A binder to this site on the Prs ADP-ribosylating toxin from Sphingobium sp. faces a mixed chemical problem. The surface is built largely from loops, where charged side chains, exposed backbone and hydrophobic groups lie close together, and any polar group that gets covered needs a partner to replace the water it loses.

Target sequence: MTTSFWRIATDARTYEADDLSGAGAKITGGRWNEVGVAIVYAASSRALACLETVVHLNSGGLPLNRYLVEIEVPDEVLASAEVATPGNLPVGWDAEPAGRVSISFGSQWAQSQRTALLLVPSVIVPEETNLLINPAHPDAKGIKARKVRKWLYDPRMIRKA

Starting minibinder, 93 residues: GVQNMPAKDVLELIKAQFPDSDGFIKEEPKEDVLFLEKDGKEIQVILQVNEEDGSYIVILEVDYPDDDLVIKRFEKLTEESYEEALKILKSLL

Co-folded model of the target and the binder:
């Protein structure tokens, strides 16, 4: 049996929205990884995935070339996930913009390869969970991703000037 | 004019303006994307069919972390918006 996690992602020239290599995050870095460290980010729900992207939208408009991606995680792999919580994370993990604490925490987890998965709180909705996947970990091989559909943002998600 | 051309043909015309860029066109139902890359920068030119009237919405996007992803949005492809889009692309590439 599997548990689904969700991602809203773009097709780039060198990787597709359903990429599981972590190529995008490796290029850009993120809250939980330094540039050069490959991680796949996913959310526990479609709504959370959307919200994680919406907070970065600007007045320039709603982006296109986006897909809703389903990431299916085998339950046995998920059962072995490391779990980070607001209560056990170092102070500063939720800094905005992202700071050294969360970036180092996620990067060290990925580089250690101690688990394939890390569950982290969402900074936006701390009661809810995001998933980090280490594509280099052997147990990540059973994880599957697929483009479910084109993702179109509702125009009401951005206020007109 | 460009507003009467298939989206792929419009994107081929744009791609031809940037021979030093490593261009690639991806066709999708109702949404075609031209990828232009130069010096590690990727710009996406997107034509999406407006279902109401069959015209194209034009979006210029970049893939940057934590930055503005949309450079410019034109609600309709016209000769004017096509020329403005080219002008923007030439400033970036």
């Amino acid at each position: 049996m599997t548990t689904s996690f969700w991602r809203i992602a773009t097709d780039a020239r060198t990787y597709e929205a359903d990429d599981l290599s972590g190529a995008g995050a490796k290029i850009t870095g993120g809250r939980w990884n330094e540039v050069g460290v490959a991680i796949v980010y996913a959310a526990s729900s479609r709504a959370l995935a959307c919200l994680e992207t919406v907070v970065h939208l600007n007045s320039g408009g709603l982006p296109l070339n986006r897909y809703l991606v389903e990431i299916e995680v085998p339950d046995e792999v998920l059962a072995s996930a490391e779990v980070a919580t607001p209560g056990n994370l170092p102070v500063g993990w939720d800094a905005e913009p992202a700071g050294r604490v969360s970036i180092s925490f996620g990067s060290q987890w990925a580089q250690s390869q101690r688990t394939a998965l890390l569950l982290v709180p969402s900074v936006i909705v701390p009661e809810e969970t995001n998933l980090l996947i280490n594509p280099a970990h052997p147990d990540a091989k059973g994880i599957k991703a697929r483009k479910v559909r084109k993702w179109l943002y509702d125009p009401r998600m951005i206020r007109k000037a | 004019g460009v507003q009467n051309m298939p989206a792929k043909d419009v994107l081929e015309l744009i791609k031809a303006q940037f021979p030093d860029s490593d261009g690639f066109i991806k066709e999708e139902p109702k949404e075609d994307v031209l990828f232009l890359e130069k010096d590690g920068k990727e710009i996406q030119v997107i034509l999406q069919v407006n279902e109401e009237d069959g015209s194209y919405i034009v979006i210029l996007e970049v893939d940057y972390p934590d930055d503005d992803l949309v450079i410019k949005r034109f609600e309709k492809l016209t000769e004017e918006s096509y020329e403005e889009a080219l002008k923007i692309l030439k400033s970036l590439l």

Every structure and binding effect described here was computed, not measured.

In the starting model, binder Asp22, Phe35, Glu37 and Glu42 gathered around target Arg13, while binder Ile46, Gln48, Ile59 and Glu61 lay against target Leu64. This design was the first lead, and each trial was built on the current lead and compared with it.

Trial 1 changed binder Glu31 to Asp, and predicted binding was far weaker. The glutamate had formed a hydrogen bond to the backbone of target Asn65 and a salt bridge with target Lys150. Aspartate keeps the charge but is one methylene shorter, so it may have lacked the reach, although the variant gave no reliable pose in which to check this.

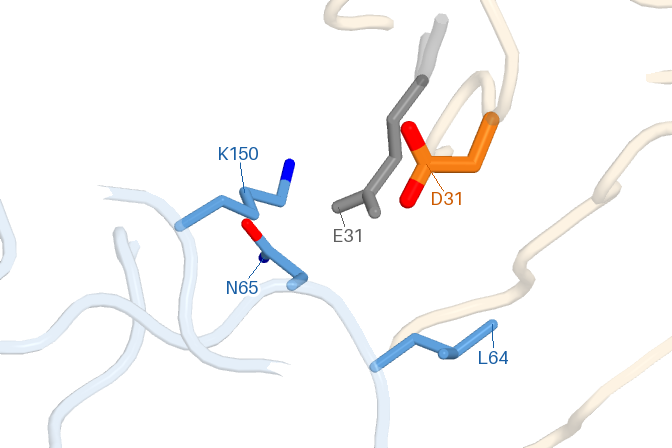
Binder Glu31 to Asp beside target Leu64, Asn65 and Lys150, with the old side chain gray, the new one orange and target residues blue. The close-ups each come from a single predicted structure, whose polar contacts are dashed; only those that persist from model to model count as bonds in the text.

Trial 2 combined binder Glu37 to Tyr with Glu61 to Met. Computed binding went down. These glutamates had paired with target Arg13 and Arg66, respectively, and Glu61 had also hydrogen-bonded to the backbone of target Leu64. Neither replacement can form a salt bridge, but the new complex was too uncertain to show which loss mattered.

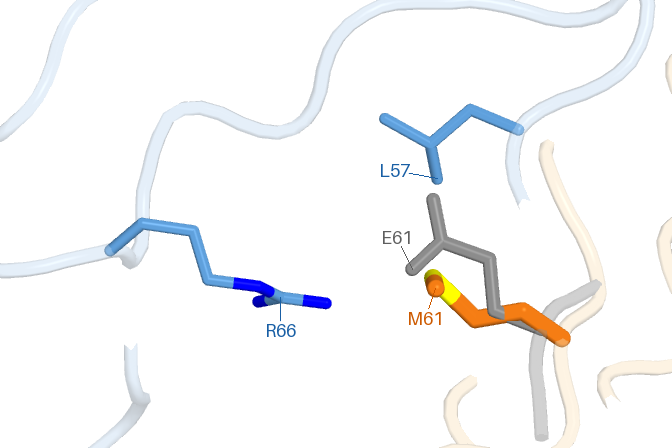
Binder Glu61 to Met near target Leu57 and Arg66, with the old binder superimposed on the new pose.

In trial 3, binder Glu42 to Trp weakened predicted binding. Glu42 had rested against target Ala12 and Arg13 and hydrogen-bonded to the latter's backbone. A bulky indole probably cannot stand in for that carboxylate, though its placement could not be modelled with confidence. The starting design remained the lead.

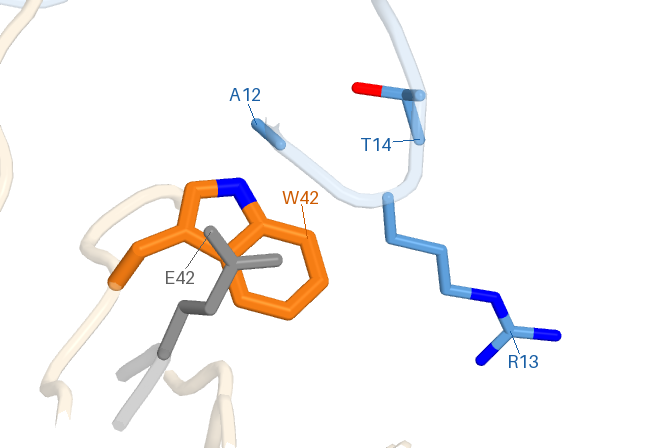
Binder Glu42 to Trp, with target Ala12, Arg13 and Thr14.

Trial 4 made two binder substitutions, Glu61 to Gln and Asp68 to Pro, and computed binding went up. Gln61 kept the hydrogen bond to the backbone of target Leu64 but gave up the salt bridge with target Arg66. Where Asp68 had made no lasting contact, Pro68 laid its ring against target Pro63 and Arg66. Elsewhere, binder Asp63 gained a hydrogen bond to target Thr10, and binder Gln44 lost one to target Asp11. The new packing may have outweighed the losses, but the substitutions were not tested separately. Both were carried forward.

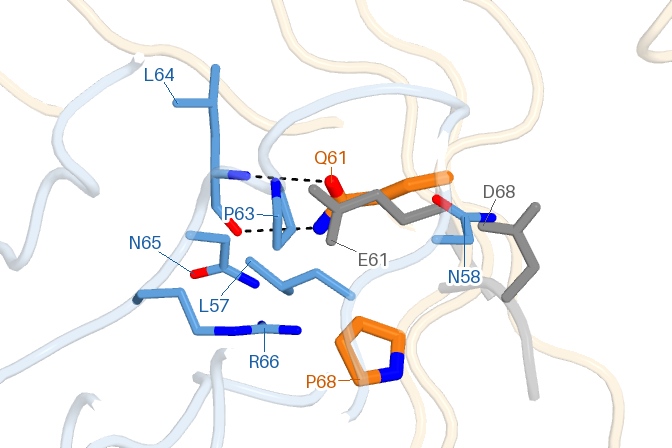
Binder Glu61 to Gln and Asp68 to Pro, around target Pro63, Leu64, Asn65 and Arg66.

With binder Phe24 to Lys in trial 5, predicted binding was stronger. The phenylalanine had simply leaned on target Arg13. Lysine preserved that contact and added a hydrogen bond to the arginine's backbone, and the backbone of binder Asp22 also bonded to that residue. Despite the like charges, a flexible chain ending in a hydrogen-bond donor seemed to suit this loop. Lys24 was kept.

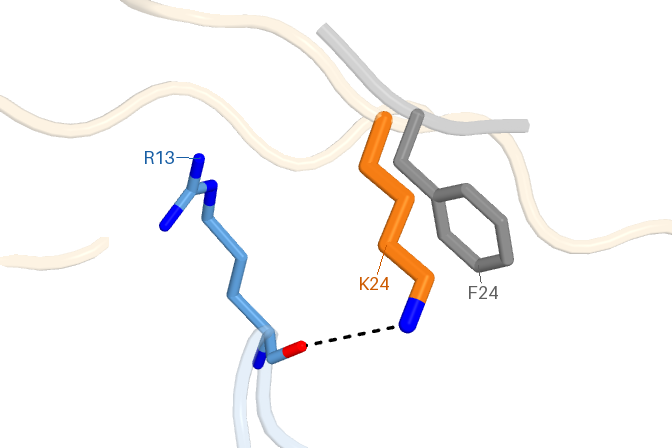
Binder Phe24 to Lys, next to target Arg13.

Trial 6 paired binder Ile59 to Leu with Pro65 to Gly, and computed binding rose. Leu59 reached target Pro63 as well as the target Leu64 that isoleucine had touched. In a binder loop, Pro65 had sat against target Gly24 and Thr28, whereas Gly65 only grazed target Arg7 through Thr10 and Arg66. Better hydrophobic fit or a freer loop could account for the gain. Both substitutions entered the current lead.

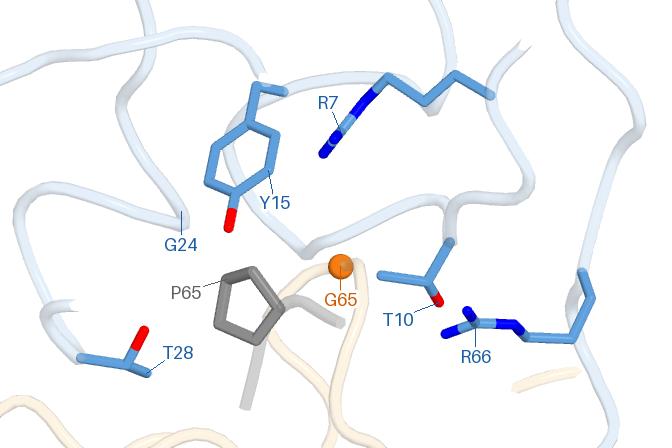
Binder Pro65 to Gly, among target Arg7, Thr10, Tyr15, Gly24, Thr28 and Arg66.

Binder Asp22 to Trp and Val33 to Tyr, in trial 7, sent computed binding sharply down. Trp22 still touched target Arg13 but could not form the salt bridge. Tyr33 stayed against target Asn65 and added a hydrogen bond to target Lys150, while binder Lys24 lost its hold on target Arg13. The disruption around that arginine plausibly cost more than the new bond returned, and the pair was dropped.

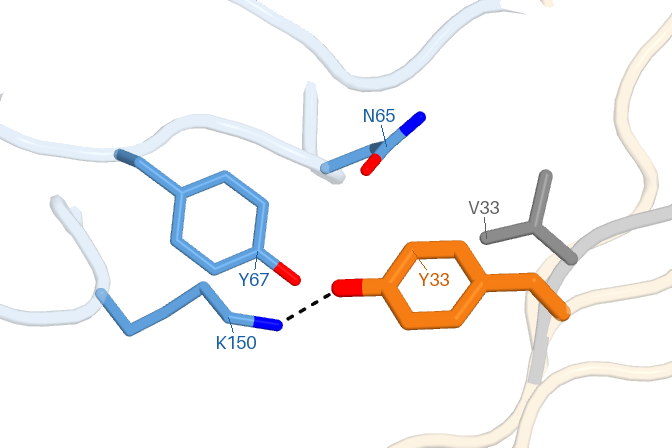
Binder Val33 to Tyr, with target Asn65, Tyr67 and Lys150.

Trial 8 changed binder Glu31 to Tyr and Leu59 to Val, giving weaker predicted binding. Tyr31 hydrogen-bonded to the backbone of target Asn65 and Arg66, but met target Lys150 without a complementary charge. The shorter Val59 retained target Leu64 and lost target Pro63. Either loss could have contributed, and neither substitution was kept.

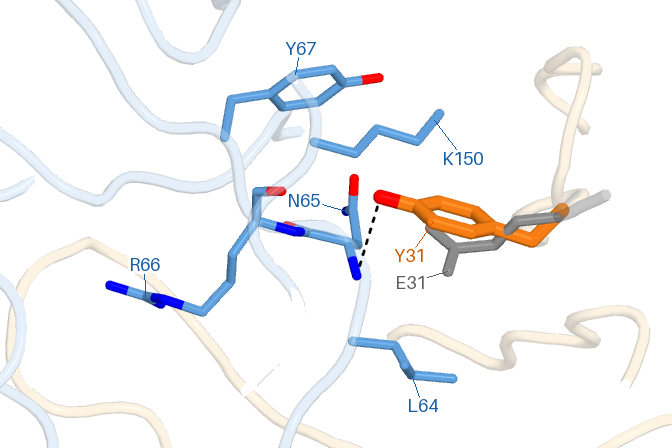
Binder Glu31 to Tyr, beside target Asn65, Arg66 and Lys150.

For trial 9, binder Lys26 to Asn accompanied Phe35 to Lys, and computed binding fell. Lys26 had formed a salt bridge with target Asp11 and hydrogen bonds to target Asn65 and Tyr67, whereas asparagine scarcely reached the aspartate. Lys35 replaced an aromatic ring lying across target Asp11 to Arg13 and bonded to the backbone there. Those bonds apparently did not make up for what was removed, so the lead stood.

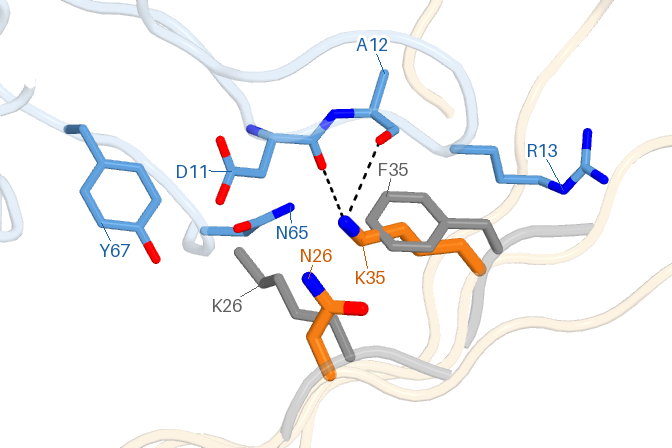
Binder Phe35 to Lys and Lys26 to Asn, with target Asp11, Ala12, Arg13, Asn65 and Tyr67.

Trial 10, binder Tyr64 to Met, left predicted binding about the same. Tyrosine had covered Gly24, Ile27 and Thr28 on a target helix, and methionine kept only Ile27. Broad contact with this helix therefore seemed to add little. The lead retained tyrosine.

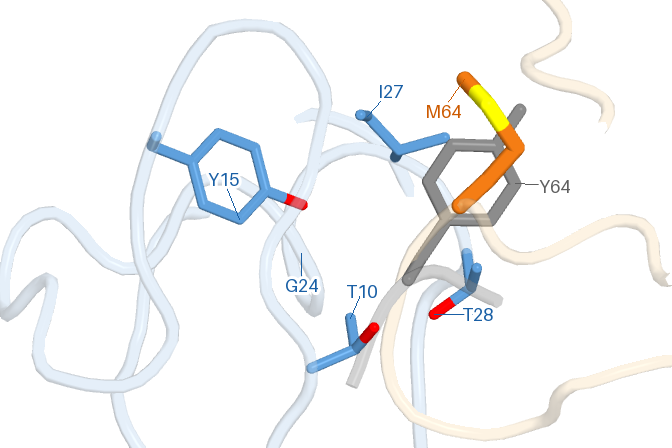
Binder Tyr64 to Met, near target Gly24, Ile27 and Thr28.

Trial 11 introduced binder Glu37 to Trp and Gln48 to Trp, and computed binding hardly moved. Trp37 traded a salt bridge with target Arg13 for packing against it, and position 48 shifted from target Leu64 to target Lys150 and Leu152. The new contacts may have balanced those given up. Neither tryptophan was adopted.

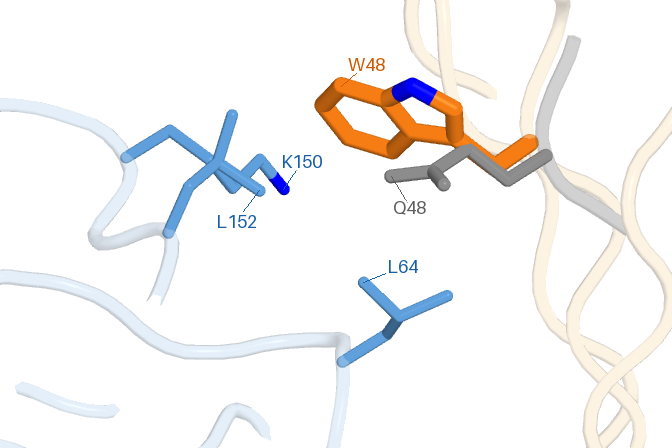
Binder Gln48 to Trp, with target Leu64, Lys150 and Leu152.

In trial 12, binder Asp22 to Glu with Gln48 to Arg made predicted binding stronger. Glu22 maintained the salt bridge with target Arg13 and bonded to it through the binder backbone. Arg48 stayed on target Leu64 while extending to target Leu152, suggesting that its long side chain could span the two leucines. The trial did not separate their effects, and both joined the current lead.

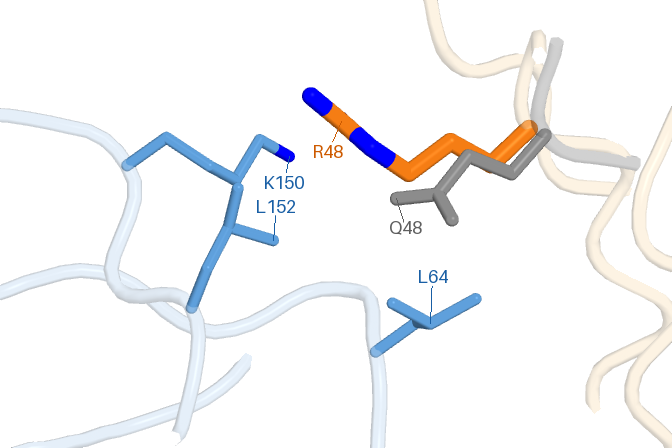
Binder Gln48 to Arg, with target Leu64, Lys150 and Leu152.

Trial 13 tested binder Tyr64 to Ile and Arg73 to His, with essentially no change in computed binding. Ile64 kept target Thr28 and let go of target Ile27, while position 73 only brushed the target around Gly60 with either side chain. Binder Glu22 also lost its salt bridge to target Arg13, at no evident net cost. The lead was unchanged.

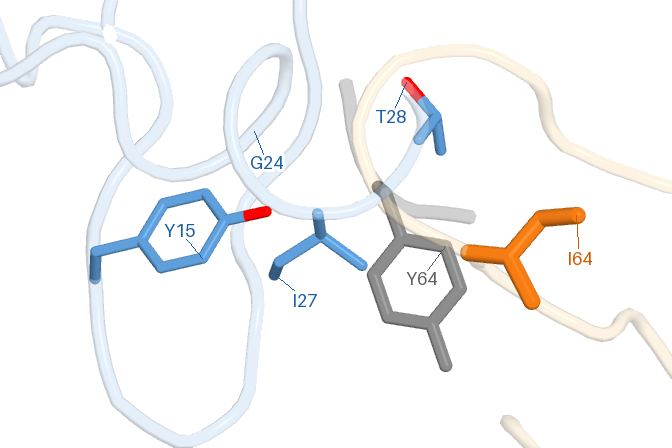
Binder Tyr64 to Ile, near target Tyr15, Gly24, Ile27 and Thr28.

After binder Glu22 to Tyr and Tyr64 to His in trial 14, predicted binding stayed roughly level. Tyr22 all but lost contact with target Arg13. His64 remained against target Ile27, and its backbone bonded to target Tyr15. Either these changes offset each other or the acid at binder position 22 was dispensable. Neither was carried forward.

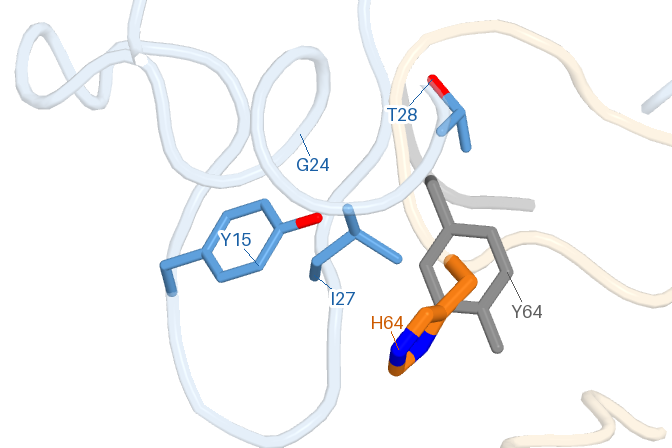
Binder Tyr64 to His, near target Tyr15, Gly24, Ile27 and Thr28.

Trial 15 combined binder Glu31 to Tyr with Leu59 to Met, and predicted binding was much weaker. Tyr31 again bonded to the backbone of target Asn65 but forfeited the salt bridge with target Lys150. Met59 only skimmed target Leu62 and Leu64, where leucine had fitted against target Pro63 and Leu64. The pair was set aside. With trials 1 and 8, it suggested that position 31 needed both length and negative charge, although position 59 may have shared in this loss.

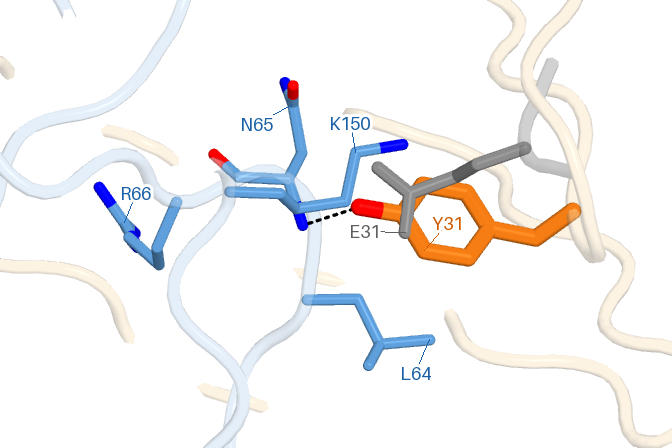
Binder Glu31 to Tyr, with target Leu64, Asn65, Arg66 and Lys150.

Binder Arg48 to Lys, alone in trial 16, lowered computed binding. Lysine preserved the charge and the contact with target Leu64 but no longer reached target Leu152. Arginine's advantage thus seemed to lie in its length and broad guanidinium group, since glutamine, tryptophan and lysine had each engaged only part of the leucine pair. Arg48 stayed.

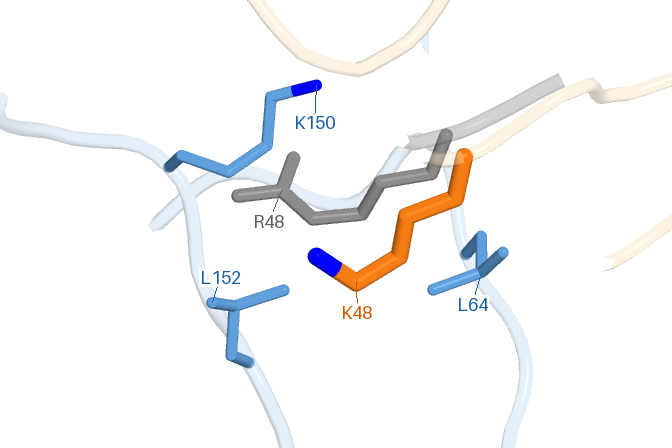
Binder Arg48 to Lys, beside target Leu64, Lys150 and Leu152.

Trial 17 reversed two binder charges, Lys24 to Glu and Asp66 to Arg, and predicted binding weakened. Glu24 lost the hydrogen bond to the backbone of target Arg13, as expected of a side chain with no donor. The new arginine exchanged the aspartate's salt bridge with target Arg7 for one with target Glu52, and its backbone bonded to target Arg66. The cost could not be assigned to either reversal, and both were discarded.

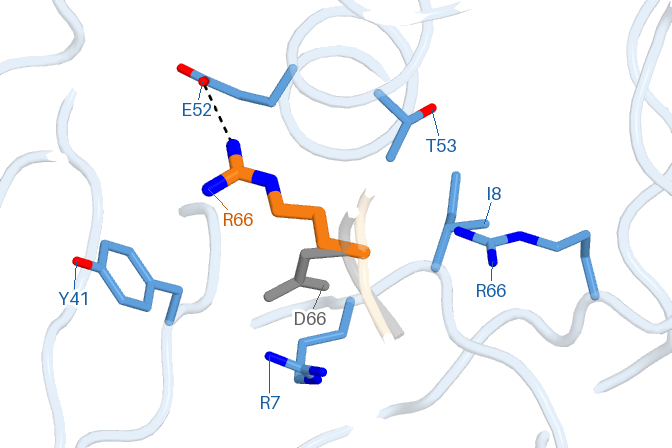
Binder Asp66 to Arg, among target Arg7, Glu52 and Arg66.

Trial 18 brought together binder Asp63 to Leu, Tyr64 to Ile and Arg73 to His. Computed binding went up. Leu63 gave up a salt bridge with target Arg66 but extended its packing from target Thr10 to Ala12, while Ile64 and His73 made only glancing contact. In the adjoining loop, binder Gly65 and Asp66 gained hydrogen bonds to target Tyr15, and the Asp66 backbone bonded to target Arg66. Because the other two substitutions had been neutral on the same lead in trial 13, the gain pointed to Leu63, which perhaps filled a nonpolar space and let the loop settle. All three were kept.

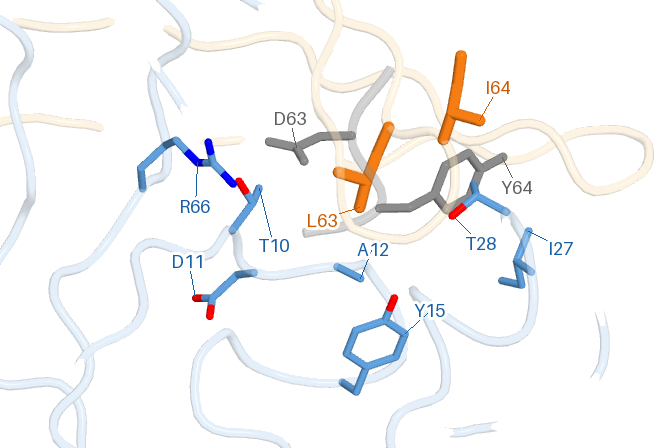
Binder Asp63 to Leu and Tyr64 to Ile, with target Thr10, Ala12, Tyr15, Thr28 and Arg66.

The design from trial 18 was the best overall, with a confidently modelled interface and far stronger predicted binding than the start. It differed from the starting binder by Glu22, Lys24, Arg48, Leu59, Gln61, Leu63, Ile64, Gly65, Pro68 and His73.

Final sequence: GVQNMPAKDVLELIKAQFPDSEGKIKEEPKEDVLFLEKDGKEIQVILRVNEEDGSYIVLLQVLIGDDPLVIKHFEKLTEESYEEALKILKSLL

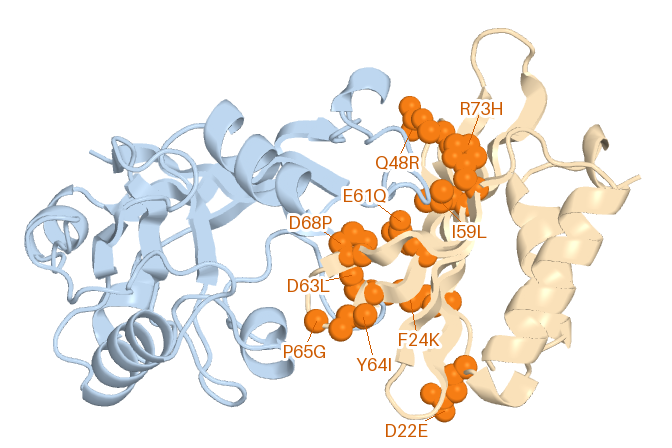
The whole final complex, with the target pale blue, the binder pale orange and side chains that differ from the start as orange spheres.

Taken together, the predictions favored a binder sheet that offers polar partners to the target's loop backbone and charges. Around target Asp11 to Arg13, this meant a long donor at binder position 24, glutamate at 42, and the retained Lys26 and Phe35. Binder position 31 did best as glutamate, reaching both target Asn65 and Lys150. Over target Pro63, Leu64 and Leu152, the favored binder combination was Arg48, Leu59 and Pro68, with Gln61 bonding to the backbone. Leucine at binder position 63 suited target Thr10 and Ala12, next to a loop carrying Gly65 and Asp66, while binder positions 64 and 73 tolerated the changes tried. The predictions argued against shortening the side chain at 31 or 48 and against tryptophan at 42. Less directly, since those substitutions came in pairs, they also disfavored removing the charge at 26 or 31, reversing it at 24 or 66, placing large aromatics at both 22 and 33, and replacing Leu59 with valine or methionine.